The target is a cell wall hydrolase SleB domain-containing protein from Candidatus Thorarchaeota archaeon SMTZ-45.

Its sequence is: MNGEGQVYTADAINPLDVDSTLMAKMIFAEDAGGGPQAWIAVGNAALNRLKSGRYGKSLSQVIKGMSSAIQTKSPQWQKADNLEFNDFEQRVFNKIKDVTDGLVSGKIPDTIKGATHFENLNRFPLPYWAKDMDAVARVGRHTYFREKPRLDTKKGE

Our starting minibinder is: MTLEEKLKKLLELFSENGGWQKNAVKGGLTIESVKWLIDYLKEEIEITEEELKKVNKKDKKKIEKLKKKKEDYEKILELFKEVLEDMEK

A model of the two together, with the target as the first chain:
């Protein structure tokens, strides 16, 4: 549809934009105040989970499985899910979306060395799963952890 | 004010309009996140100033609302600058 009576089909939907939007909503709910470098790191953890094949077959599955804000339907998630932002919130969401567009298109490199897990060790003790992982980066308020290579030798389970 | 008192005041100032900012303070601030928040607030103040230039001079309610918004952002900005100084010591 060009000019008059333009009709958009499902083939016109950009799958990368759908994925980028969901990632931005998750980051808004989890760490909107962390700033661009923190947003990049959280987004890379999701992409690294997807690449591993262990946490879901789609970015949507990965993100829903990793975010407690989504799982608990936190107030920040509800705002993002419904796109019910005031102007202030909309402007921060747009900045997050710029980052996630870059992440899903491959324009922003991995800054966390393949990490798939993270925790705010300033507020919480070392998680049980971290004992078997390598701490490979600190970005913002989070420490990022990478699985040891032997975990990668098993077929996609 | 102590660092703890500054953080408590930040939580109070965010209570009505900034769930994500309140979560950022509660979750722990870093030097990098505070620097980003300072820059972000400077941008928000500029936006509010531009809105004040464009507002209908007869719309006194909107003028007062925008002035209050700017004032609140300026208070928050100064608190973050003080927090940054404390963190860099």
């Amino acid at each position: 549809m060009n000019g008059e009576g333009q009709v958009y089909t499902a083939d016109a939907i950009n799958p990368l934009d759908v994925d980028s939007t969901l990632m931005a909503k998750m980051i808004f709910a989890e760490d909107a105040g962390g700033g661009p470098q923190a947003w990049i790191a959280v987004g890379n953890a999701a992409l690294n989970r997807l690449k591993s094949g262990r946490y879901g077959k789609s970015l949507s599955q990965v993100i829903k499985g990793m975010s407690s804000a989504i799982q608990t339907k936190s107030p920040q998630w509800q705002k993002a899910d419904n796109l019910e932002f005031n102007d202030f919130e909309q402007r921060v969401f747009n900045k997050i979306k710029d980052v996630t567009d870059g992440l899903v298109s491959g324009k922003i490199p991995d800054t966390i060395k393949g990490a798939t897990h993270f925790e705010n060790l300033n507020r919480f003790p070392l998680p049980y799963w971290a004992k078997d992982m390598d701490a490979v980066a600190r970005v913002g308020r989070h420490t990022y952890f990478r699985e040891k290579p032997r975990l990668d030798t098993k077929k996609g389970e | 004010m102590t660092l703890e008192e500054k953080l408590k005041k930040l939580l109070e100032l965010f209570s009505e309009n900034g769930g994500w900012q309140k979560n950022a303070v509660k979750g722990g601030l870093t030097i990098e996140s505070v620097k980003w928040l300072i820059d972000y607030l400077k941008e928000e103040i500029e936006i509010t100033e531009e809105e004040l230039k464009k507002v209908n001079k007869k719309d006194k309610k909107k003028i007062e609302k925008l002035k209050k918004k700017k004032e609140d952002y300026e208070k928050i900005l100064e608190l973050f600058k003080e927090v940054l100084e404390d963190m860099e010591k």

Every structure here is computed rather than measured, and so is every verdict on whether an edit helps binding, hurts it or leaves it alone.

We begin with Gly18Phe, in a binder loop, which is predicted to improve binding. The glycine has no lasting contact with the target, whereas the phenylalanine rests against target Phe88. The likely benefit is more nonpolar surface buried around a ring that binder Trp20, Tyr40 and Tyr73 already touch in the starting design. This variant becomes the parent sequence, the one we build on and compare against.

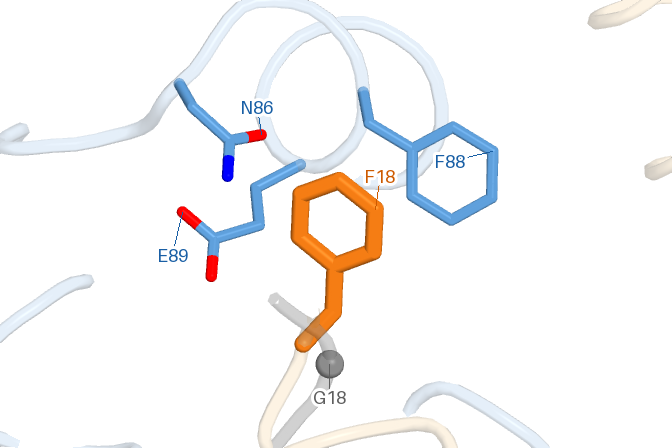
Gly18Phe near target Asn86, Phe88 and Glu89, with the old side chain gray, the new one orange and the target's residues blue. Throughout, dashed lines are the polar contacts of just the one model drawn; the text counts only contacts that most of the models share.

Next, Gln21Ala/Gly27Thr/Tyr40Asp comes out far behind in the prediction. In the binder's second helix, Gln21 touches target Phe88 and the Gly27 backbone hydrogen-bonds to target Asn120. In the third, Tyr40 lies across target Phe88, Val92 and Lys95. The variant cannot be placed reliably, so its contacts are unknown. A short, charged aspartate seems ill suited to that largely nonpolar patch, but any of the edits could contribute.

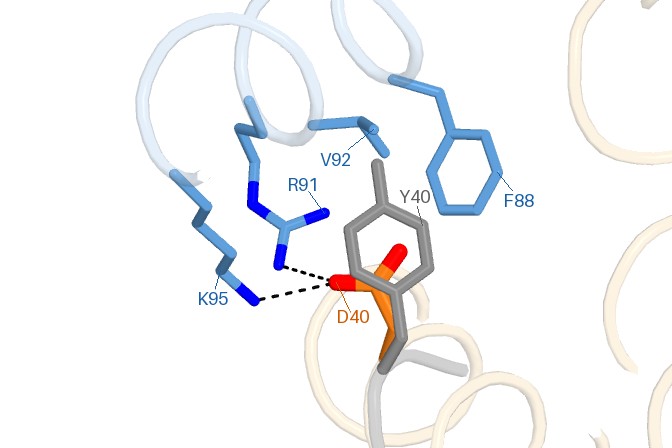
Tyr40Asp with target Phe88, Arg91, Val92 and Lys95.

Glu44Ala, in the third helix, is predicted to impair binding severely. The glutamate leans on target Phe88 and forms a salt bridge with target Arg91; with alanine, no convincing complex emerges. Here one edit suffices, probably because a methyl group supplies neither the reach nor the negative charge.

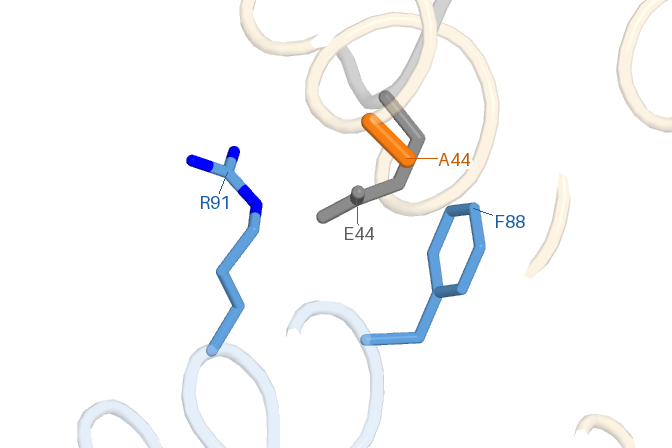
Glu44Ala beside target Phe88 and Arg91.

With Phe18Leu/Glu43Asp, the design is much less likely to bind, by the model. The parent sequence has Phe18 against target Phe88, and Glu43, in the third helix, paired with target Lys95. The new arrangement is uncertain. Both edits look conservative, yet leucine lacks a flat ring, and aspartate may be too short for the salt bridge.

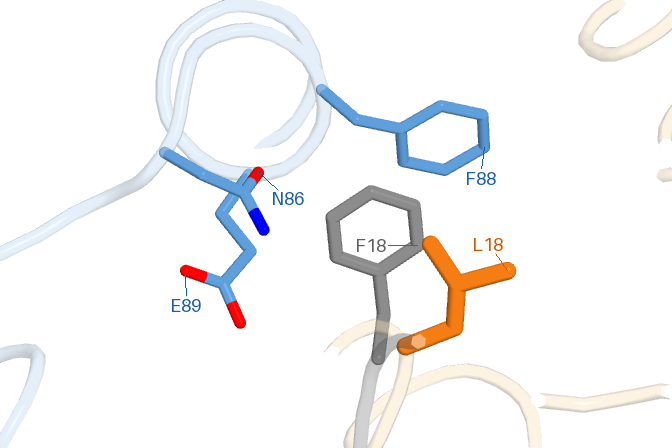
Phe18Leu with target Asn86, Phe88 and Glu89.

Gln21Arg/Ser33Ala/Leu37Lys is predicted to destabilize the complex greatly. Before the edits, binder Gln21 meets target Phe88, while along the third helix Ser33 sits on target Gly34 and Leu37 grazes target Gly33. Afterward there is no dependable placement. Long, positively charged side chains may be hard to accommodate against these uncharged residues.

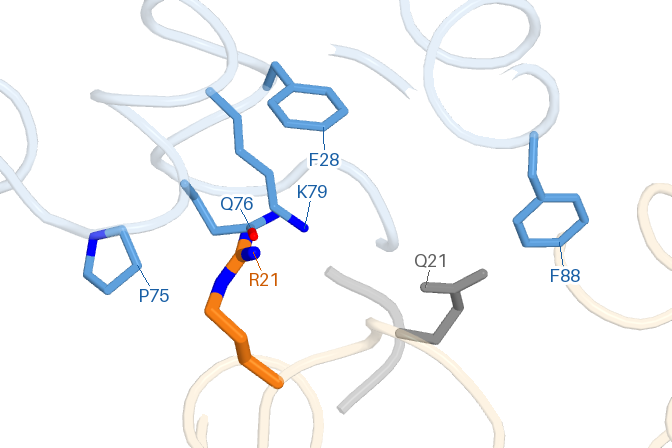
Gln21Arg, overlaid on the parent's pose, near target Phe28, Gln76, Lys79 and Phe88.

Now take Gly28Trp/Trp36Met/Glu44Trp, which is far inferior by the score. Binder Gly28, in a loop, only brushes target Arg141, but Trp36, in the third helix, covers target Gly33, Gly35, Pro36, Trp39 and Val92. Glycines leave backbone exposed, a good surface for a broad ring. The variant has no clear docking position, and we may suspect the loss of both that ring and the salt bridge from binder Glu44.

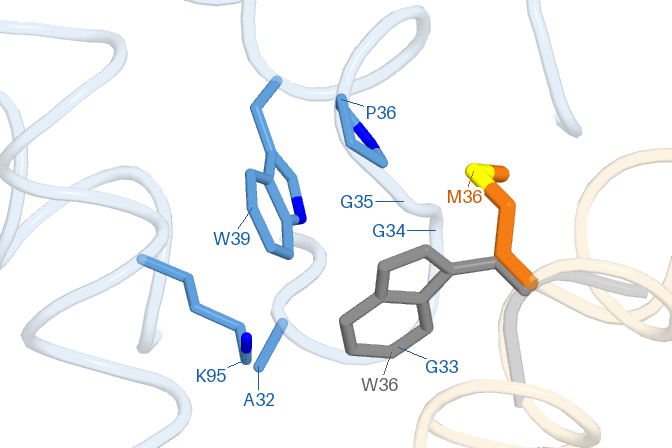
Trp36Met, overlaid on the parent's pose, with target Ala32 through Pro36, Trp39 and Lys95.

Gly28Tyr/Trp36Asn/Ile47Glu falls far behind in the prediction. It enlarges the same loop glycine, trades the tryptophan for a small polar group, and removes the third-helix isoleucine that lies against target Arg91. A glutamate might in principle pair with that arginine, but we have no trustworthy structure to show it.

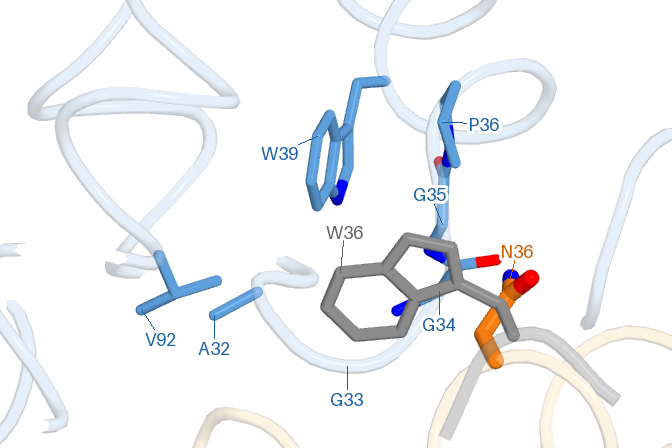
Trp36Asn, overlaid on the parent's pose, with target Ala32 through Pro36, Trp39 and Val92.

Glu16Lys/Lys26Glu comes out ahead in the prediction. Binder position 16, in a loop, holds no steady contact with either side chain, and position 26, in the second helix, only skims target Arg123 before and after. Elsewhere, binder Tyr40 picks up target Arg91, while binder Trp20, Gln21 and Ala24 each lose some packing. These contacts do not readily explain the gain, though a negative charge plausibly suits the arginine's neighborhood better. Both edits enter the parent sequence.

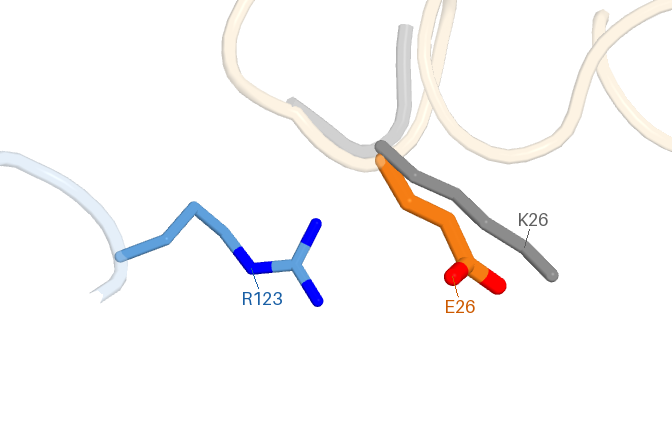
Lys26Glu beside target Arg123.

Glu43Tyr/Glu44Lys is predicted to impair binding sharply. These binder glutamates form salt bridges with target Lys95 and Arg91, respectively, and the variant finds no settled position. Removing both acids and putting a positive charge near the arginine probably turns attraction into repulsion.

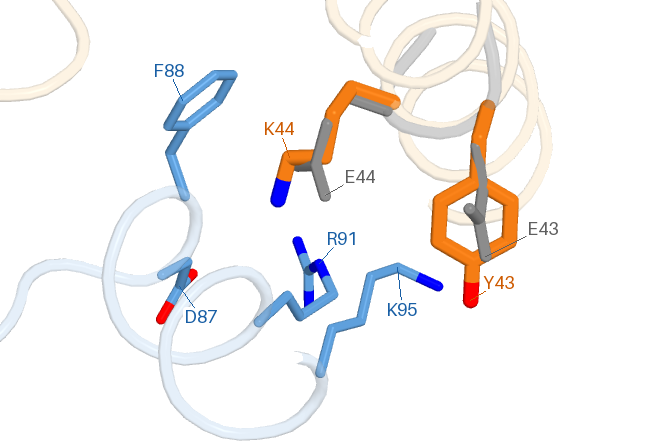
Glu43Tyr/Glu44Lys, overlaid on the parent's pose, with target Asp87, Phe88, Arg91 and Lys95.

In the second helix, Gly19Glu/Trp20Phe/Gln21Met is predicted to stabilize the complex greatly. Binder position 19 gives up a backbone hydrogen bond to target Lys79 and now just brushes that residue and target Gln76. Phe20 keeps the tryptophan's contacts with target Ala32, Gly33 and Glu89 and adds Phe88 and Val92. Position 21 exchanges a hydrogen bond and packing with target Gln76 for packing on Phe88. Nearby, binder Lys16 and Asn17 gain hydrogen bonds to target Lys79 and Asn86, respectively. Closer nonpolar packing and a better seated loop may explain the result, though no single edit can take the credit. All three are carried into the parent sequence.

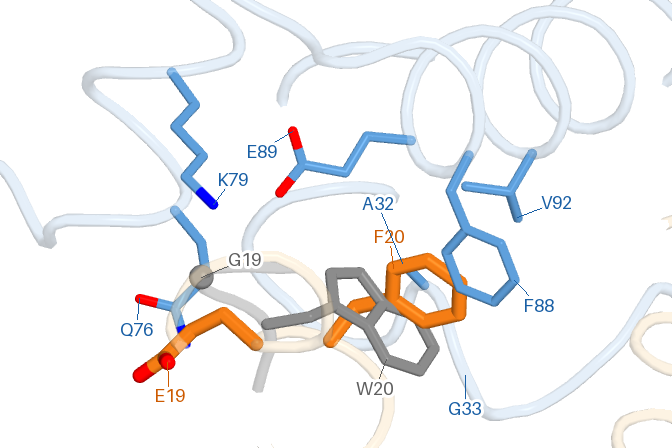
Gly19Glu/Trp20Phe among target Ala32, Gly33, Gln76, Lys79, Phe88, Glu89 and Val92.

Met21Ile/Leu37Asp makes the design far less likely to bind, by the model. Binder Met21 rests on target Phe88 and Leu37 lightly touches target Gly33; where their replacements sit is unresolved. Branched isoleucine may lack methionine's flexible reach, and aspartate may be costly to shield from water.

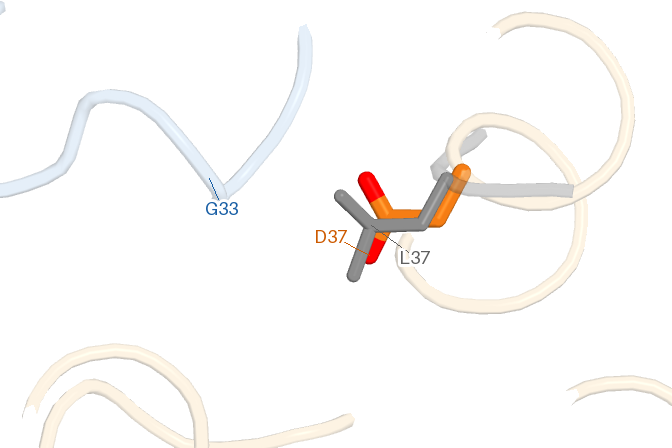
Leu37Asp, overlaid on the parent's pose, beside target Gly33.

By the score, Ala24Thr/Trp36Leu/Tyr40Leu is greatly inferior. Threonine, in the second helix, keeps alanine's contact with target Gly33. Binder Leu36, however, no longer reaches target Pro36 or Val92, and Leu40 loses target Arg91 along with the tyrosine's hydrogen bonds to the backbone of target Phe88 and Val92. The binder loop's bonds to target Lys79 and Asn86 also disappear. Being hydrophobic is apparently not enough here; size and shape seem to count too.

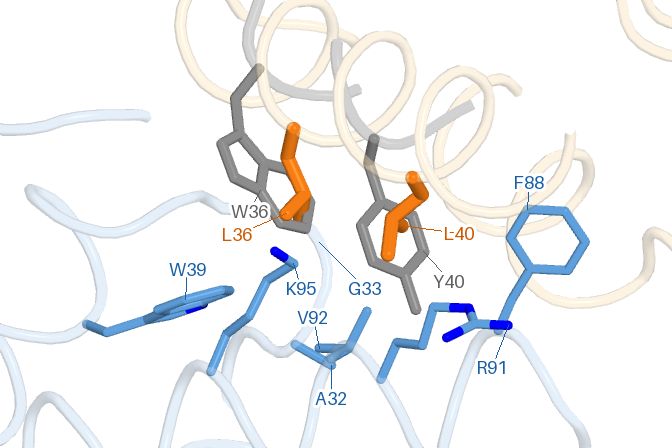
Trp36Leu/Tyr40Leu with target Gly33, Trp39, Phe88, Arg91, Val92 and Lys95.

Phe20Lys/Glu43Ile/Tyr73Asp is predicted to destabilize the complex severely. Binder Phe20 and Tyr73, the latter in the fourth helix, both touch target Phe88, while Glu43 pairs with target Lys95. No reliable geometry is found for the variant. Plausibly it suffers from gaining charges at a nonpolar patch while losing one that had a partner.

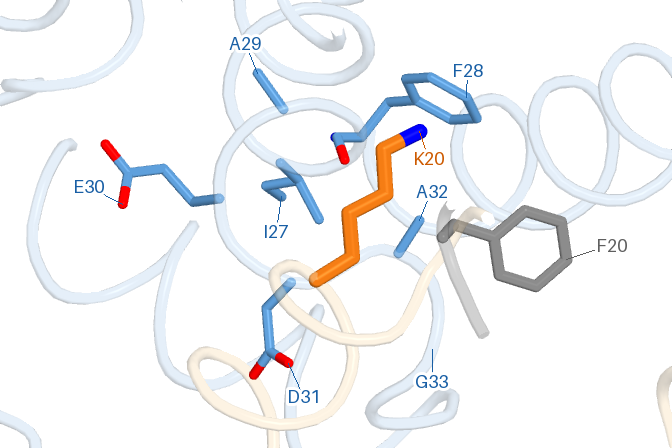
Phe20Lys, overlaid on the parent's pose, with target Ile27 through Gly33.

Phe18Pro/Ser33Trp ends up far behind in the prediction. Binder Trp33 retains serine's contact with target Gly34 and adds a hydrogen bond to the backbone of target Gly33. But Pro18 lets go of target Phe88, and although binder Asn17 now touches that ring, the loop loses its bonds to target Lys79 and Asn86. Proline's restricted backbone may reshape the loop at a cost the new contacts cannot repay.

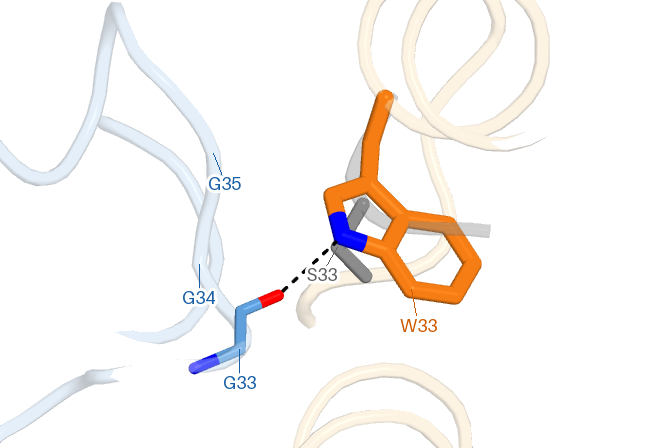
Ser33Trp against target Gly33, Gly34 and Gly35.

Gly27Tyr/Tyr40Trp is predicted to impair binding heavily. Binder Tyr27 keeps the backbone bond to target Asn120 and adds packing on target Phe124. Trp40 still touches target Phe88 and Val92, but loses the hydrogen bonds to their backbone and the contacts with target Arg91 and Lys95. Binder Lys16, Phe20 and Met21 also shed contacts, suggesting that the added bulk disturbs the wider fit.

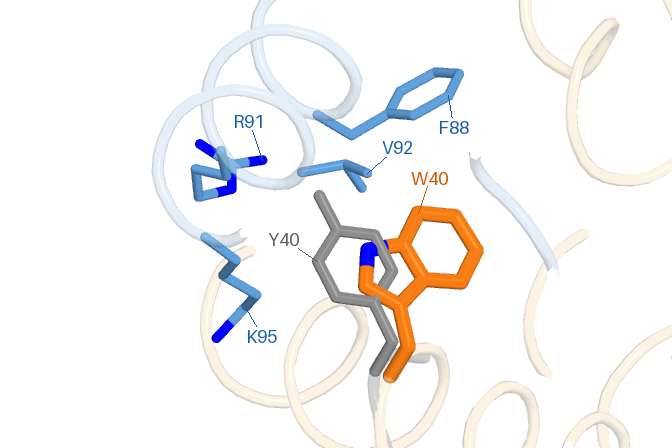
Tyr40Trp with target Phe88, Arg91, Val92 and Lys95.

With Leu37Asn/Tyr40Phe/Ile47Glu, the model finds binding much less likely. Binder Asn37 turns a glancing contact into a hydrogen bond to the backbone of target Gly33. Phe40 preserves tyrosine's packing but, lacking the hydroxyl, loses its hydrogen bonds. Glu47 gives up isoleucine's contact with target Arg91 and forms no salt bridge, and binder Lys16, Asn17 and Met21 lose contacts too. The hydroxyl may well matter, though this variant does not isolate it.

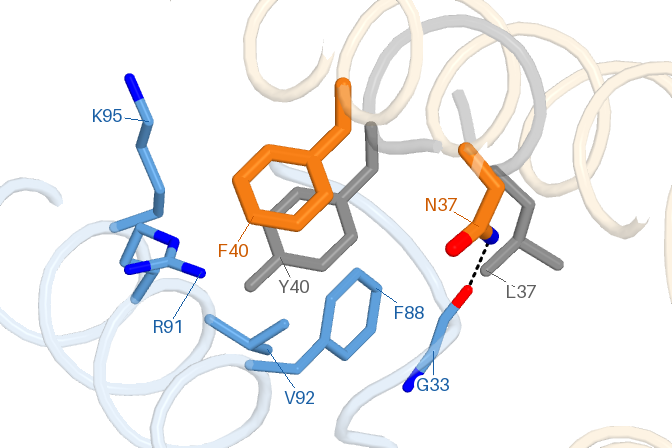
Leu37Asn/Tyr40Phe with target Gly33, Phe88, Arg91, Val92 and Lys95.

The best design, then, carries Glu16Lys/Gly18Phe/Gly19Glu/Trp20Phe/Gln21Met/Lys26Glu. It comes out far ahead of the start in the prediction, with a confidently modelled interface.

Its sequence is: MTLEEKLKKLLELFSKNFEFMKNAVEGGLTIESVKWLIDYLKEEIEITEEELKKVNKKDKKKIEKLKKKKEDYEKILELFKEVLEDMEK

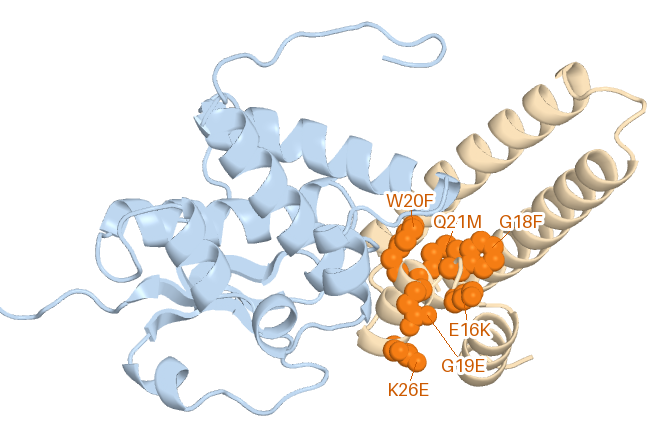
The whole final complex, with the target pale blue, the binder pale orange and the side chains that differ from the start as orange spheres.

So what does this target want from a binder? The predictions favor surrounding target Phe88 with aromatic and nonpolar side chains, here binder Phe18, Phe20, Met21, Tyr40, Leu41 and Tyr73. They favor a broad tryptophan at binder position 36, over the target's glycine-rich loop, and a tyrosine at 40, which both packs and hydrogen-bonds. They also favor glutamates at binder positions 43 and 44, facing target Lys95 and Arg91, and a loop able to hydrogen-bond to target Lys79 and Asn86. The evidence is most direct for binder positions 18 and 44, the only ones edited alone.

The predictions argue against removing or reversing those acidic charges, putting charge into the nonpolar cluster, or replacing binder Phe18, Trp36 or Tyr40, even with similar residues. Variants that disturb those rings fall behind in the model even when they gain a contact elsewhere.